A minibinder strand surface against the helices of cobalamin adenosyltransferase

The starting design was a 65-residue minibinder that laid three strands across a helical face of bacterial cobalamin adenosyltransferase. All structures and binding effects described here were computed, and none was measured.

Target sequence: MQSVIVKKSISAELADMIIKSAIAAAIAVKKYMVIAIVDESGHLKTFHRMDGSALISIEVAQIKAYSAVANAWGFATHEIFEQSQKSPATKVGIPLLPNYTVLGGGFPIRVDGNIVGGIGVSGGSIEEDISIAQAALEIIK

Starting binder sequence: MSRREIKEKSKEAAEEFKRRVAGRRVVAPIEDVVRKDGSLYARFIYVEKDEKGKLRARYMEIKID

Predicted structure:
């Protein structure tokens, strides 16, 4: 009988590197972002609010990060959107979930094949939010 | 190391970083000082564009002690 499981979670050091990478990417495209990183269980690990970012992005970045971890399939939030369109129940039901979003800019954080956390980026267009999150995750290699 | 010594070594590391990335289009470097395995490093987190114009974050560490 296996009584426990092992879960791998993002370290504070990696979360700090990813946040700084996202800030550098936002600066490079001259946009003001809010960036949130959650651990493998969806709990906030680190958070950055750039001066000039929109107030709504404070919550939206966090919801994007959570949504990217909570789906268990390893989908980014824009991919969850695509999956939600496959049936009427999910198309209507998923946008009604509290504390969940299909807005692009949320990604799982993978290390050695494990999802160890999630990132959420909010403050630009959806395409900009996605691009900045993707650029930041390249720090992992 | 004293705070003053760290500042001077970090300036030297910044010049070395500039030499290592010379000729590349590096944007928005963020510098930090980190401790690894008992040694101090200047860590530079930066972005550069690939051939297709996509941004990619990278980092480099230069020992300062």
């Amino acid at each position: 009988m296996q009584s426990v499981i092992v879960k791998k979670s993002i370290s504070a050091e990696l979360a700090d590197m990813i946040i700084k990478s996202a800030i550098a990417a936002a600066i490079a495209v001259k946009k003001y972002m809010v960036i949130a990183i959650v651990d493998e269980s969806g709990h906030l690990k680190t958070f950055h609010r750039m001066d000039g970012s929109a107030l709504i992005s404070i919550e939206v970045a966090q919801i994007k990060a959570y949504s990217a971890v909570a789906n268990a399939w390893g989908f980014a939030t824009h991919e969850i959107f695509e999956q939600s369109q496959k049936s009427p129940a999910t198309k209507v039901g998923i946008p009604l979930l509290p504390n969940y979003t299909v807005l692009g800019g949320g990604f799982p954080i993978r290390v050695d094949g494990n999802i160890v956390g999630g990132i959420g980026v909010s403050g630009g267009s959806i395409e900009e939010d996605i691009s900045i999150a993707q650029a930041a995750l390249e720090i992992i290699k | 190391m004293s705070r003053r010594e760290i500042k001077e070594k970090s300036k030297e590391a910044a010049e070395e970083f500039k030499r290592r990335v010379a000729g590349r289009r590096v944007v928005a470097p963020i510098e930090d000082v980190v401790r690894k395995d008992g040694s101090l490093y200047a860590r530079f987190i930066y972005v550069e564009k690939d051939e297709k114009g996509k941004l990619r974050a990278r980092y480099m560490e230069i020992k300062i002690d």

The binder's first strand lay along the target from Asp16 to Ala28, with binder Asp32 paired to target Lys20. The second covered the target's Met17, Ser21, Ala24 and Ala25. The third reached the target's Glu138 and Ile139 and made a backbone hydrogen bond to its Ala135. Each mutant was built from, and compared with, the best design so far, called the reference.

The first mutant carried I30L, R43W and L55M. Binder Ile30 had touched the target's Lys20 and Ile23, Arg43 its Glu13 and Met17, and Leu55 its Ala25 and Ala28. The predicted consequence was weakened binding. Met55 reached further across the target, but Leu30 left target Lys20 and Trp43 could not keep the salt bridge to Glu13. These losses may have outweighed any gain.

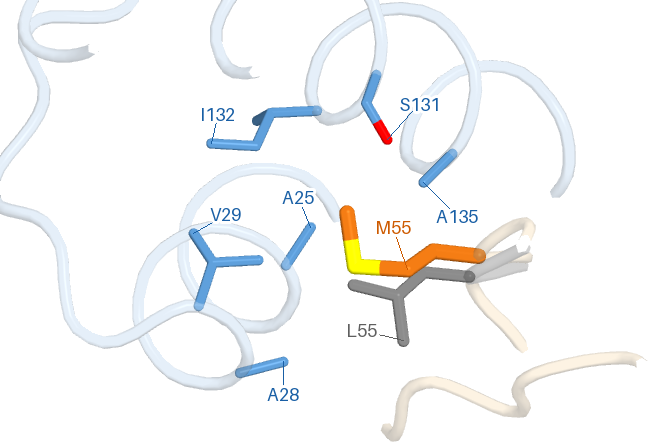
L55M near target Ala25, Val29 and Ala135, with the old side chain gray, the new one orange and target residues blue. The close-ups each come from a single predicted structure, whose polar contacts are dashed; the description keeps to bonds found in a majority of the models.

Next came A57R and R58Y. Binder Ala57 had rested against target Ser21 and Ile139 while making the backbone bond to Ala135, and Arg58 had grazed Ile139. In this variant, predicted recognition of the target was much poorer. No reliable pose emerged, perhaps because arginine could not fit where a methyl group had sat.

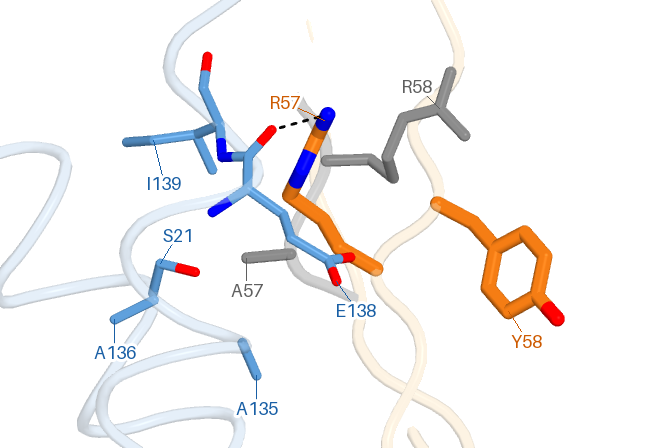
A57R and R58Y near target Ser21, Ala135 and Ile139.

P29M and L55M changed binder Pro29, which had no steady contact, and Leu55, which lay on target Ala25 and Ala28. In their presence, modelled binding appeared enhanced, and this mutant became the reference. Met29 made no lasting contact, while Met55 spread over the target's Ala25, Val29, Ser131, Ile132 and Ala135. Its flexible, unbranched chain probably suited this largely nonpolar patch, although removing a strand proline may also have helped.

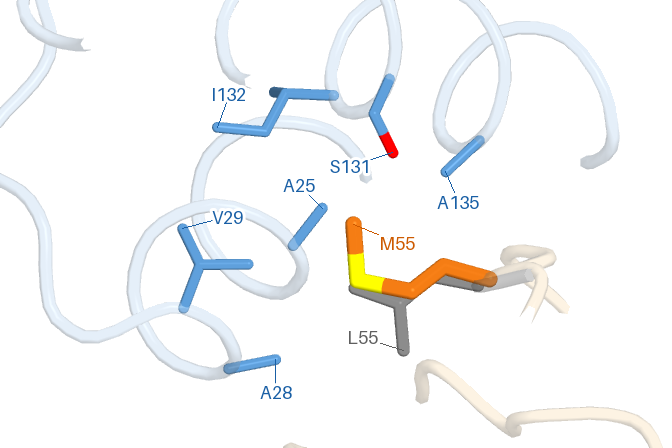
L55M near target Ala25, Val29, Ser131, Ile132 and Ala135.

A28F, V47W and A57Y replaced binder Ala28, on the target's Ala24, Ile27 and Ala28; Val47, on its Ala24 and Ala25; and Ala57, on its Ser21 and Ile139. So edited, the binder was predicted to bind far less strongly. It found no dependable pose, suggesting that the rings held the strands off the helices.

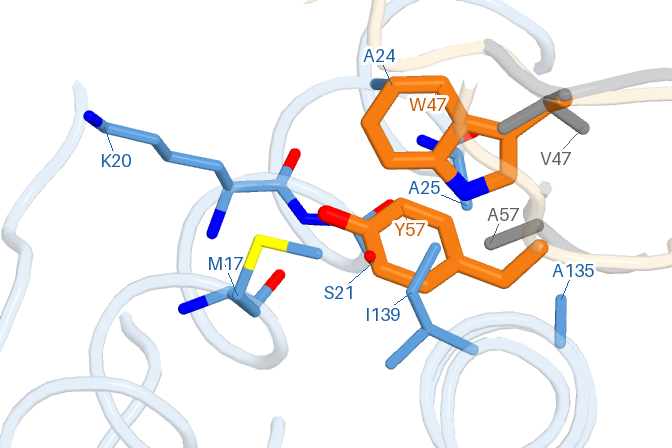
A57Y and V47W, laid onto the earlier design's pose, near target Ser21, Ala24 and Ala135.

R43E, A57S and R58H altered binder Ala57, beside target Ser21, and two arginines, then paired with target Glu13 and Glu138 respectively. The swaps appeared detrimental to predicted binding. Glu43 paired with target Lys20, and Ser57 hydrogen-bonded to Ser21 and the Ala135 backbone, but His58 only brushed Ile139. The new polar bonds apparently did not repay the lost salt bridges and packing.

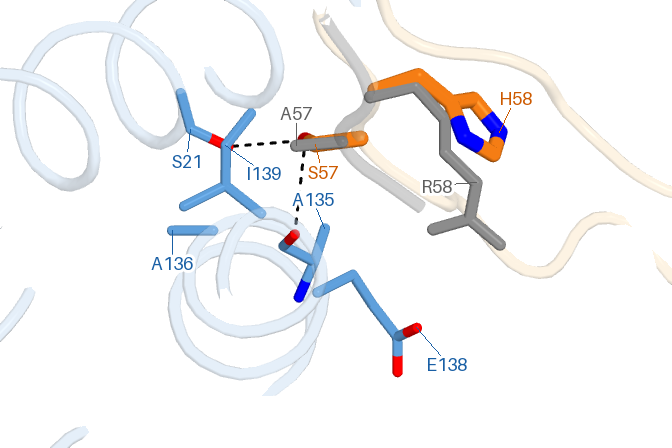
A57S and R58H near target Ser21, Ala135 and Glu138.

M55F and A57I replaced binder Met55, on the patch around target Val29, and Ala57, bonded to target Ala135. With them, computed affinity fell sharply. Phe55 left the patch and scarcely reached Glu138, while the backbone bond of Ile57 moved to Glu138. The added bulk seemed to have displaced the third strand.

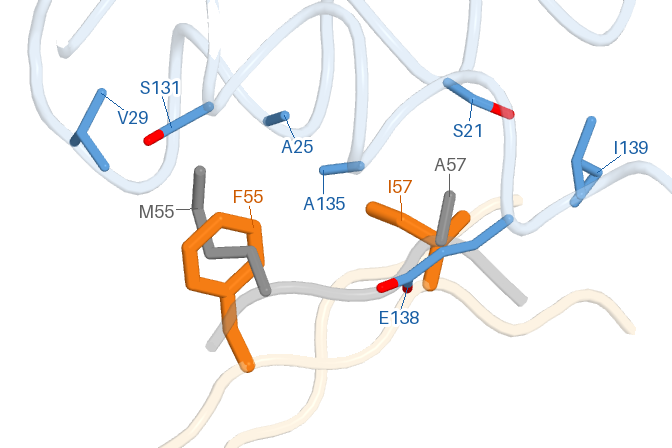
A57I and M55F near target Ser21, Val29, Ala135 and Glu138.

A28F and I45V changed binder Ala28, on the target's Ala24, Ile27 and Ala28, and Ile45, on its Lys20 and Ser21. The predicted consequence was greatly weakened binding. Phe28 kept target Ala24 and Ile27, and Val45 added Ile139, but binder Ile30 and Met55 lost some packing. The ring may have unsettled the fit, though the contacts hardly explained so large a drop.

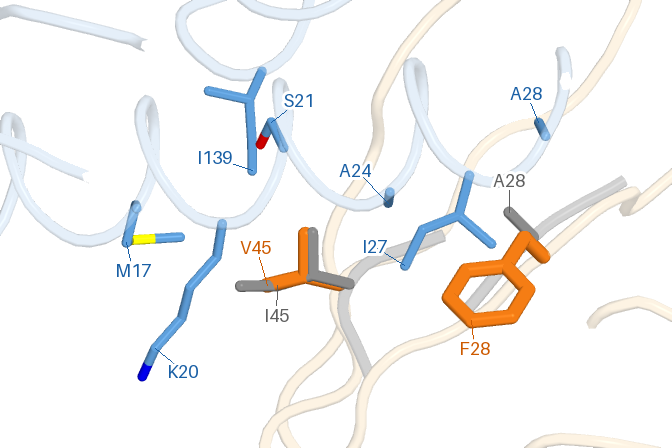
I45V and A28F near target Lys20, Ser21, Ala24 and Ile27.

R58E and Y59Q replaced binder Arg58, paired with target Glu138, and Tyr59, lying on target Met17 and Ile139. In this variant, modelled recognition was poorer. The salt bridge vanished, and Gln59 kept the tyrosine's partners. An acid probably suited the neighbourhood of Glu138 poorly, and an amide may have covered nonpolar residues less well than a ring.

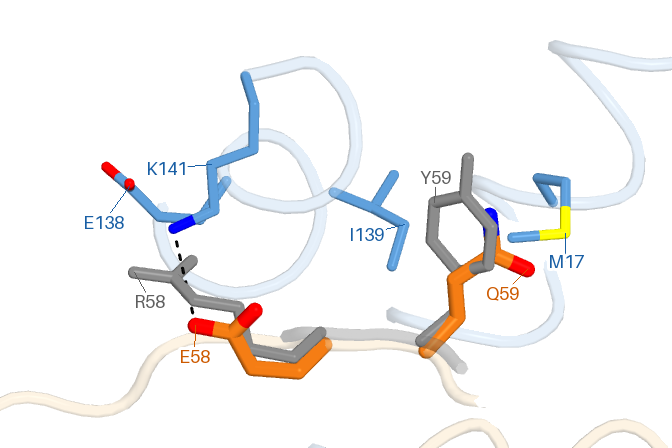
Y59Q and R58E near target Met17, Glu138 and Ile139.

K54R and M55L changed binder Lys54, which had no steady contact, and Met55, which spanned target Val29 and Ala135. In their presence, predicted binding appeared diminished. Arg54 stayed clear of the target and Leu55 only skimmed the patch, suggesting that methionine's reach mattered.

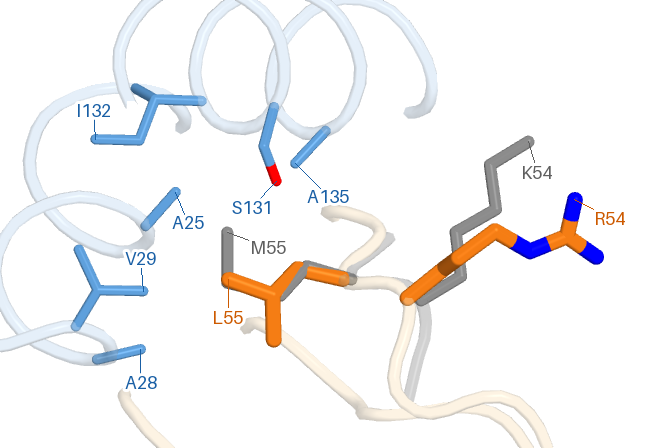
M55L and K54R, with target Ala25, Val29 and Ala135.

E31Q, L40I and V47I altered binder Glu31 and Leu40, neither in steady contact, and Val47, on target Ala24 and Ala25. Edited this way, the binder was expected to bind more strongly, and it became the reference. Ile47 kept both alanines, Gln31 and Ile40 remained uninvolved, and binder Arg43 switched from target Glu13 to Asp16, near the like charge of Lys20. The extra carbon at position 47 may have tightened packing, but no swap was tested alone.

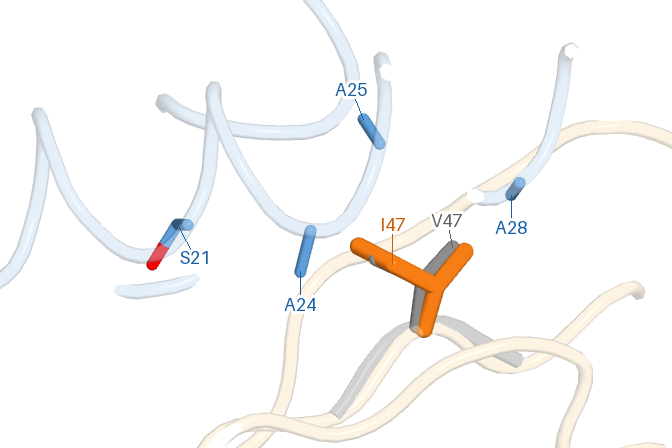
V47I near target Ser21, Ala24, Ala25 and Ala28.

M55R and Y59F replaced binder Met55, now on target Val29, Ser131 and Ala135, and Tyr59, on target Met17 and Ile139. The pair appeared detrimental to computed binding. Phe59 preserved the ring's contacts, whereas Arg55 retained only Val29. Its charged tip was probably ill suited to the patch.

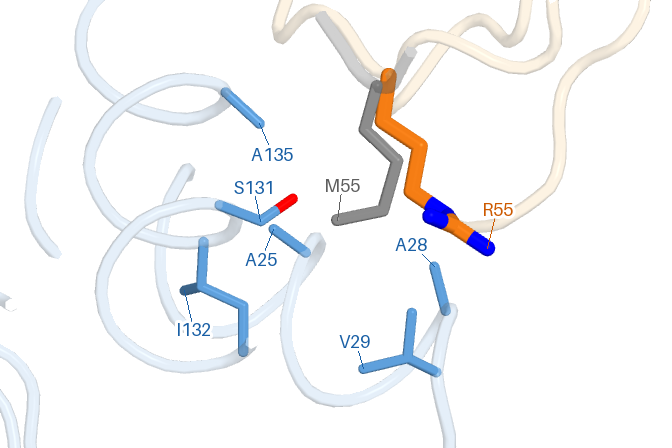
M55R near target Val29, Ser131 and Ala135.

M55W and R58L changed the same methionine and binder Arg58, by then only brushing target Ile139. With these swaps, predicted affinity fell steeply. Leu58 remained marginal, and Trp55 lay on target Ala28 and Val29, away from Ser131 and Ala135. A rigid ring seemed unable to follow methionine's path.

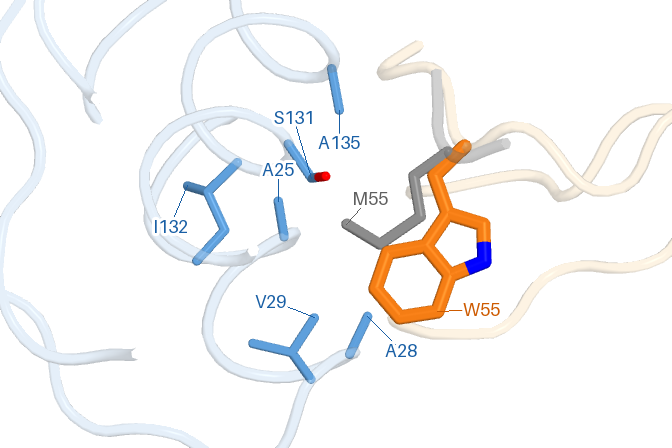
M55W near target Ala28, Val29, Ser131 and Ala135.

I47V, M55L and E61D altered binder Ile47, on target Ala24 and Ala25; Met55, on its patch; and Glu61, which lacked a steady partner. The modelled consequence was weakened binding. Val47 kept its alanines and Asp61 engaged nothing, but Leu55 made only glancing contact and binder Arg43 returned to target Glu13. Looser packing was a plausible cause.

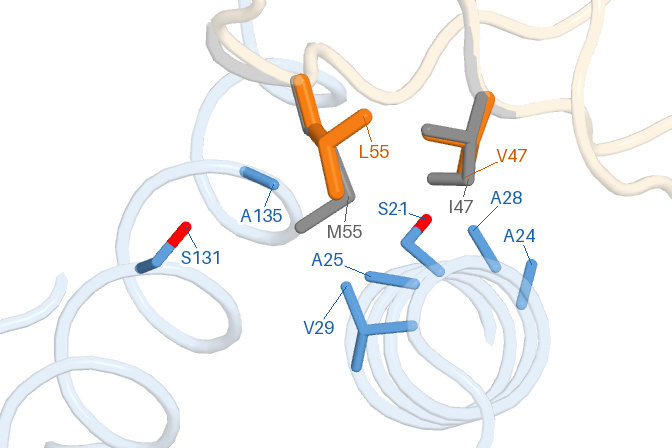
M55L and I47V near target Ala24, Ala25, Val29 and Ala135.

I30W, I47L and A57Y replaced binder Ile30, on the target's Lys20; Ile47, on its Ala24 and Ala25; and Ala57, on its Ser21, Ala136 and Ile139. In this variant, predicted recognition was far poorer. The pose could not be placed with confidence, as with the earlier tyrosine at position 57, again suggesting crowding.

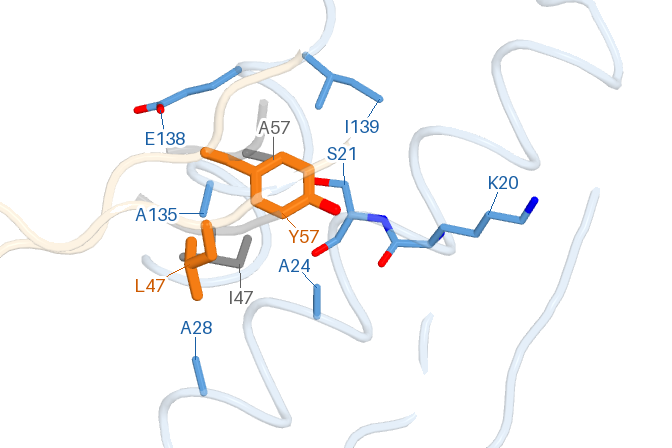
A57Y and I47L near target Ser21, Ala24 and Ala135.

A28L, I30T and A57T changed binder Ala28, facing the target's own Ala28; Ile30, on target Lys20; and Ala57, beside target Ser21. In their presence, computed binding appeared greatly diminished. No trustworthy pose resulted. Even moderate enlargement of the alanines may have been too much, though the loss of isoleucine could also have contributed.

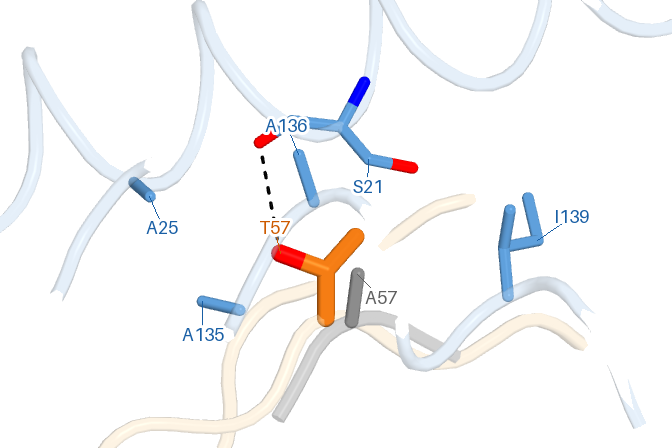
A57T near target Ser21, Ala135 and Ile139.

A28W and I47M replaced binder Ala28, on target Ala28, and Ile47, on target Ala24 and Ala25. So edited, the binder was predicted to bind much less strongly. Trp28 moved onto target Ala24, and Met47 kept only Ala25. The ring may have intruded on space that isoleucine had filled.

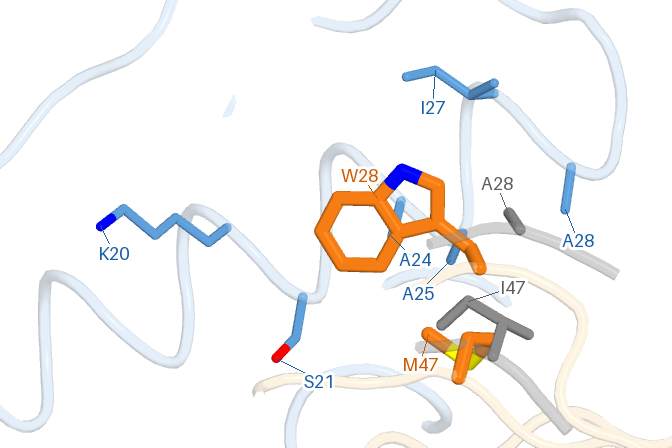
I47M and A28W near target Ala24, Ala25 and Ala28.

I47V and M55L then came as a pair, removing binder Ile47 from the target alanines and Met55 from the Val29 patch. They appeared detrimental to predicted binding. Val47 kept both contacts, while Leu55 again sat loosely. The earlier loss therefore did not seem to require E61D.

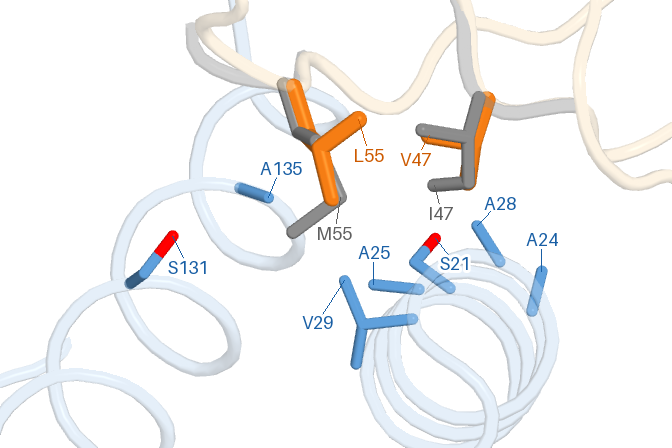
M55L and I47V near target Ala24, Ala25 and Val29.

M29V joined I47V and M55L, changing binder Met29, which had no steady partner, along with the same two packing residues. With these swaps, modelled affinity fell. Val29 of the binder engaged nothing, Leu55 stayed loose, and binder Ala57 lost target Ile139. The valine evidently could not offset the shorter side chains.

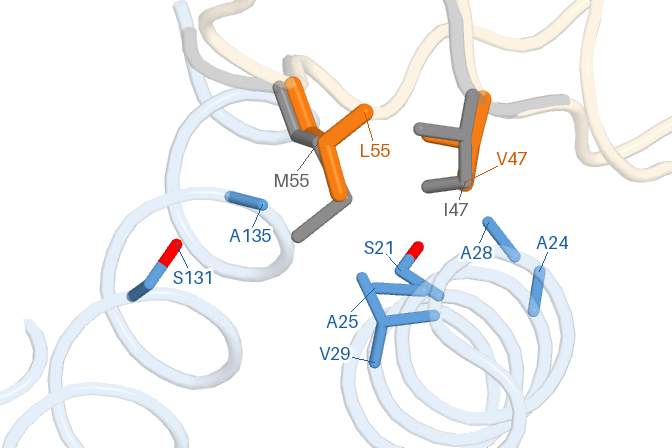
M55L and I47V near target Ala25, Ser131 and Ala135.

D32E, M55Q and R58I replaced binder Asp32, paired with the target's Lys20 near its Asp16; Met55, on its Val29, Ser131 and Ala135; and Arg58, grazing its Ile139. The predicted consequence was severely weakened binding. Glu32 kept the salt bridge and Ile58 stayed peripheral, but Gln55 hardly met the patch. Length without nonpolar character seemed insufficient, although removing Arg58 may have added to the loss.

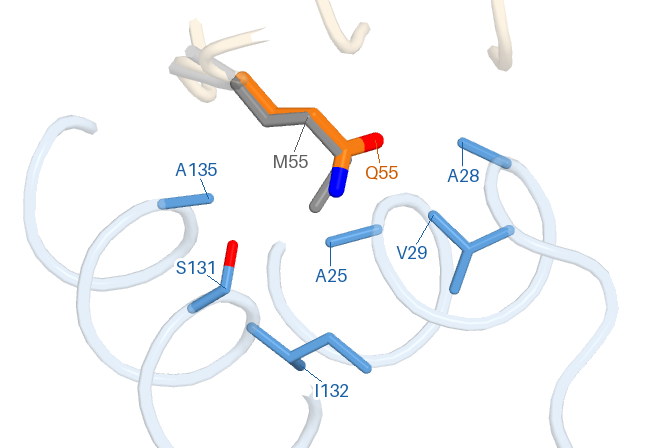
M55Q near target Ala25, Val29 and Ala135.

The best design overall carried P29M, E31Q, L40I, V47I and L55M. It was predicted to bind far better than the start, with a confidently modelled interface.

Final binder sequence: MSRREIKEKSKEAAEEFKRRVAGRRVVAMIQDVVRKDGSIYARFIYIEKDEKGKMRARYMEIKID

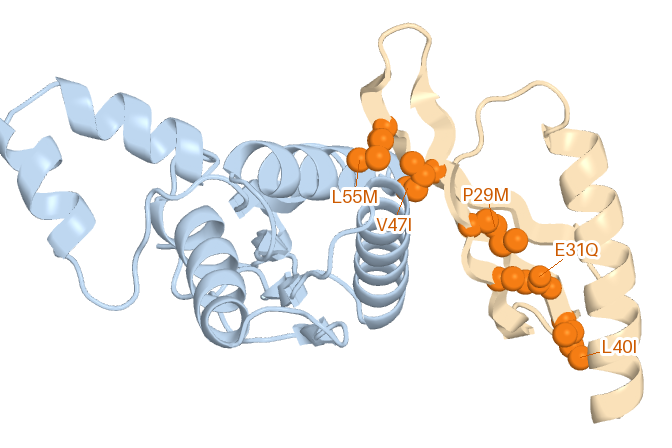
The whole final complex, with the target pale blue, the binder pale orange and side chains that differ from the start as orange spheres.

For this target, the predictions favored close nonpolar packing, with the caveat that swaps always came in groups. Binder position 55 was best served by methionine, reaching target Val29, Ser131 and Ala135, and position 47 by isoleucine over target Ala24 and Ala25. Alanine was favored at binder positions 28 and 57, the latter keeping its backbone bond to target Ala135. Around these, the best design retained Ile30 and Ile45 against target Lys20, Tyr59 over Met17 and Ile139, Arg56 against Glu138, and salt bridges from Asp32 to Lys20 and from Arg43 to Asp16. The predictions argued against anything larger than alanine at 28 or 57, against branched, aromatic or polar residues at 55, and against giving up the arginines at 43 and 58.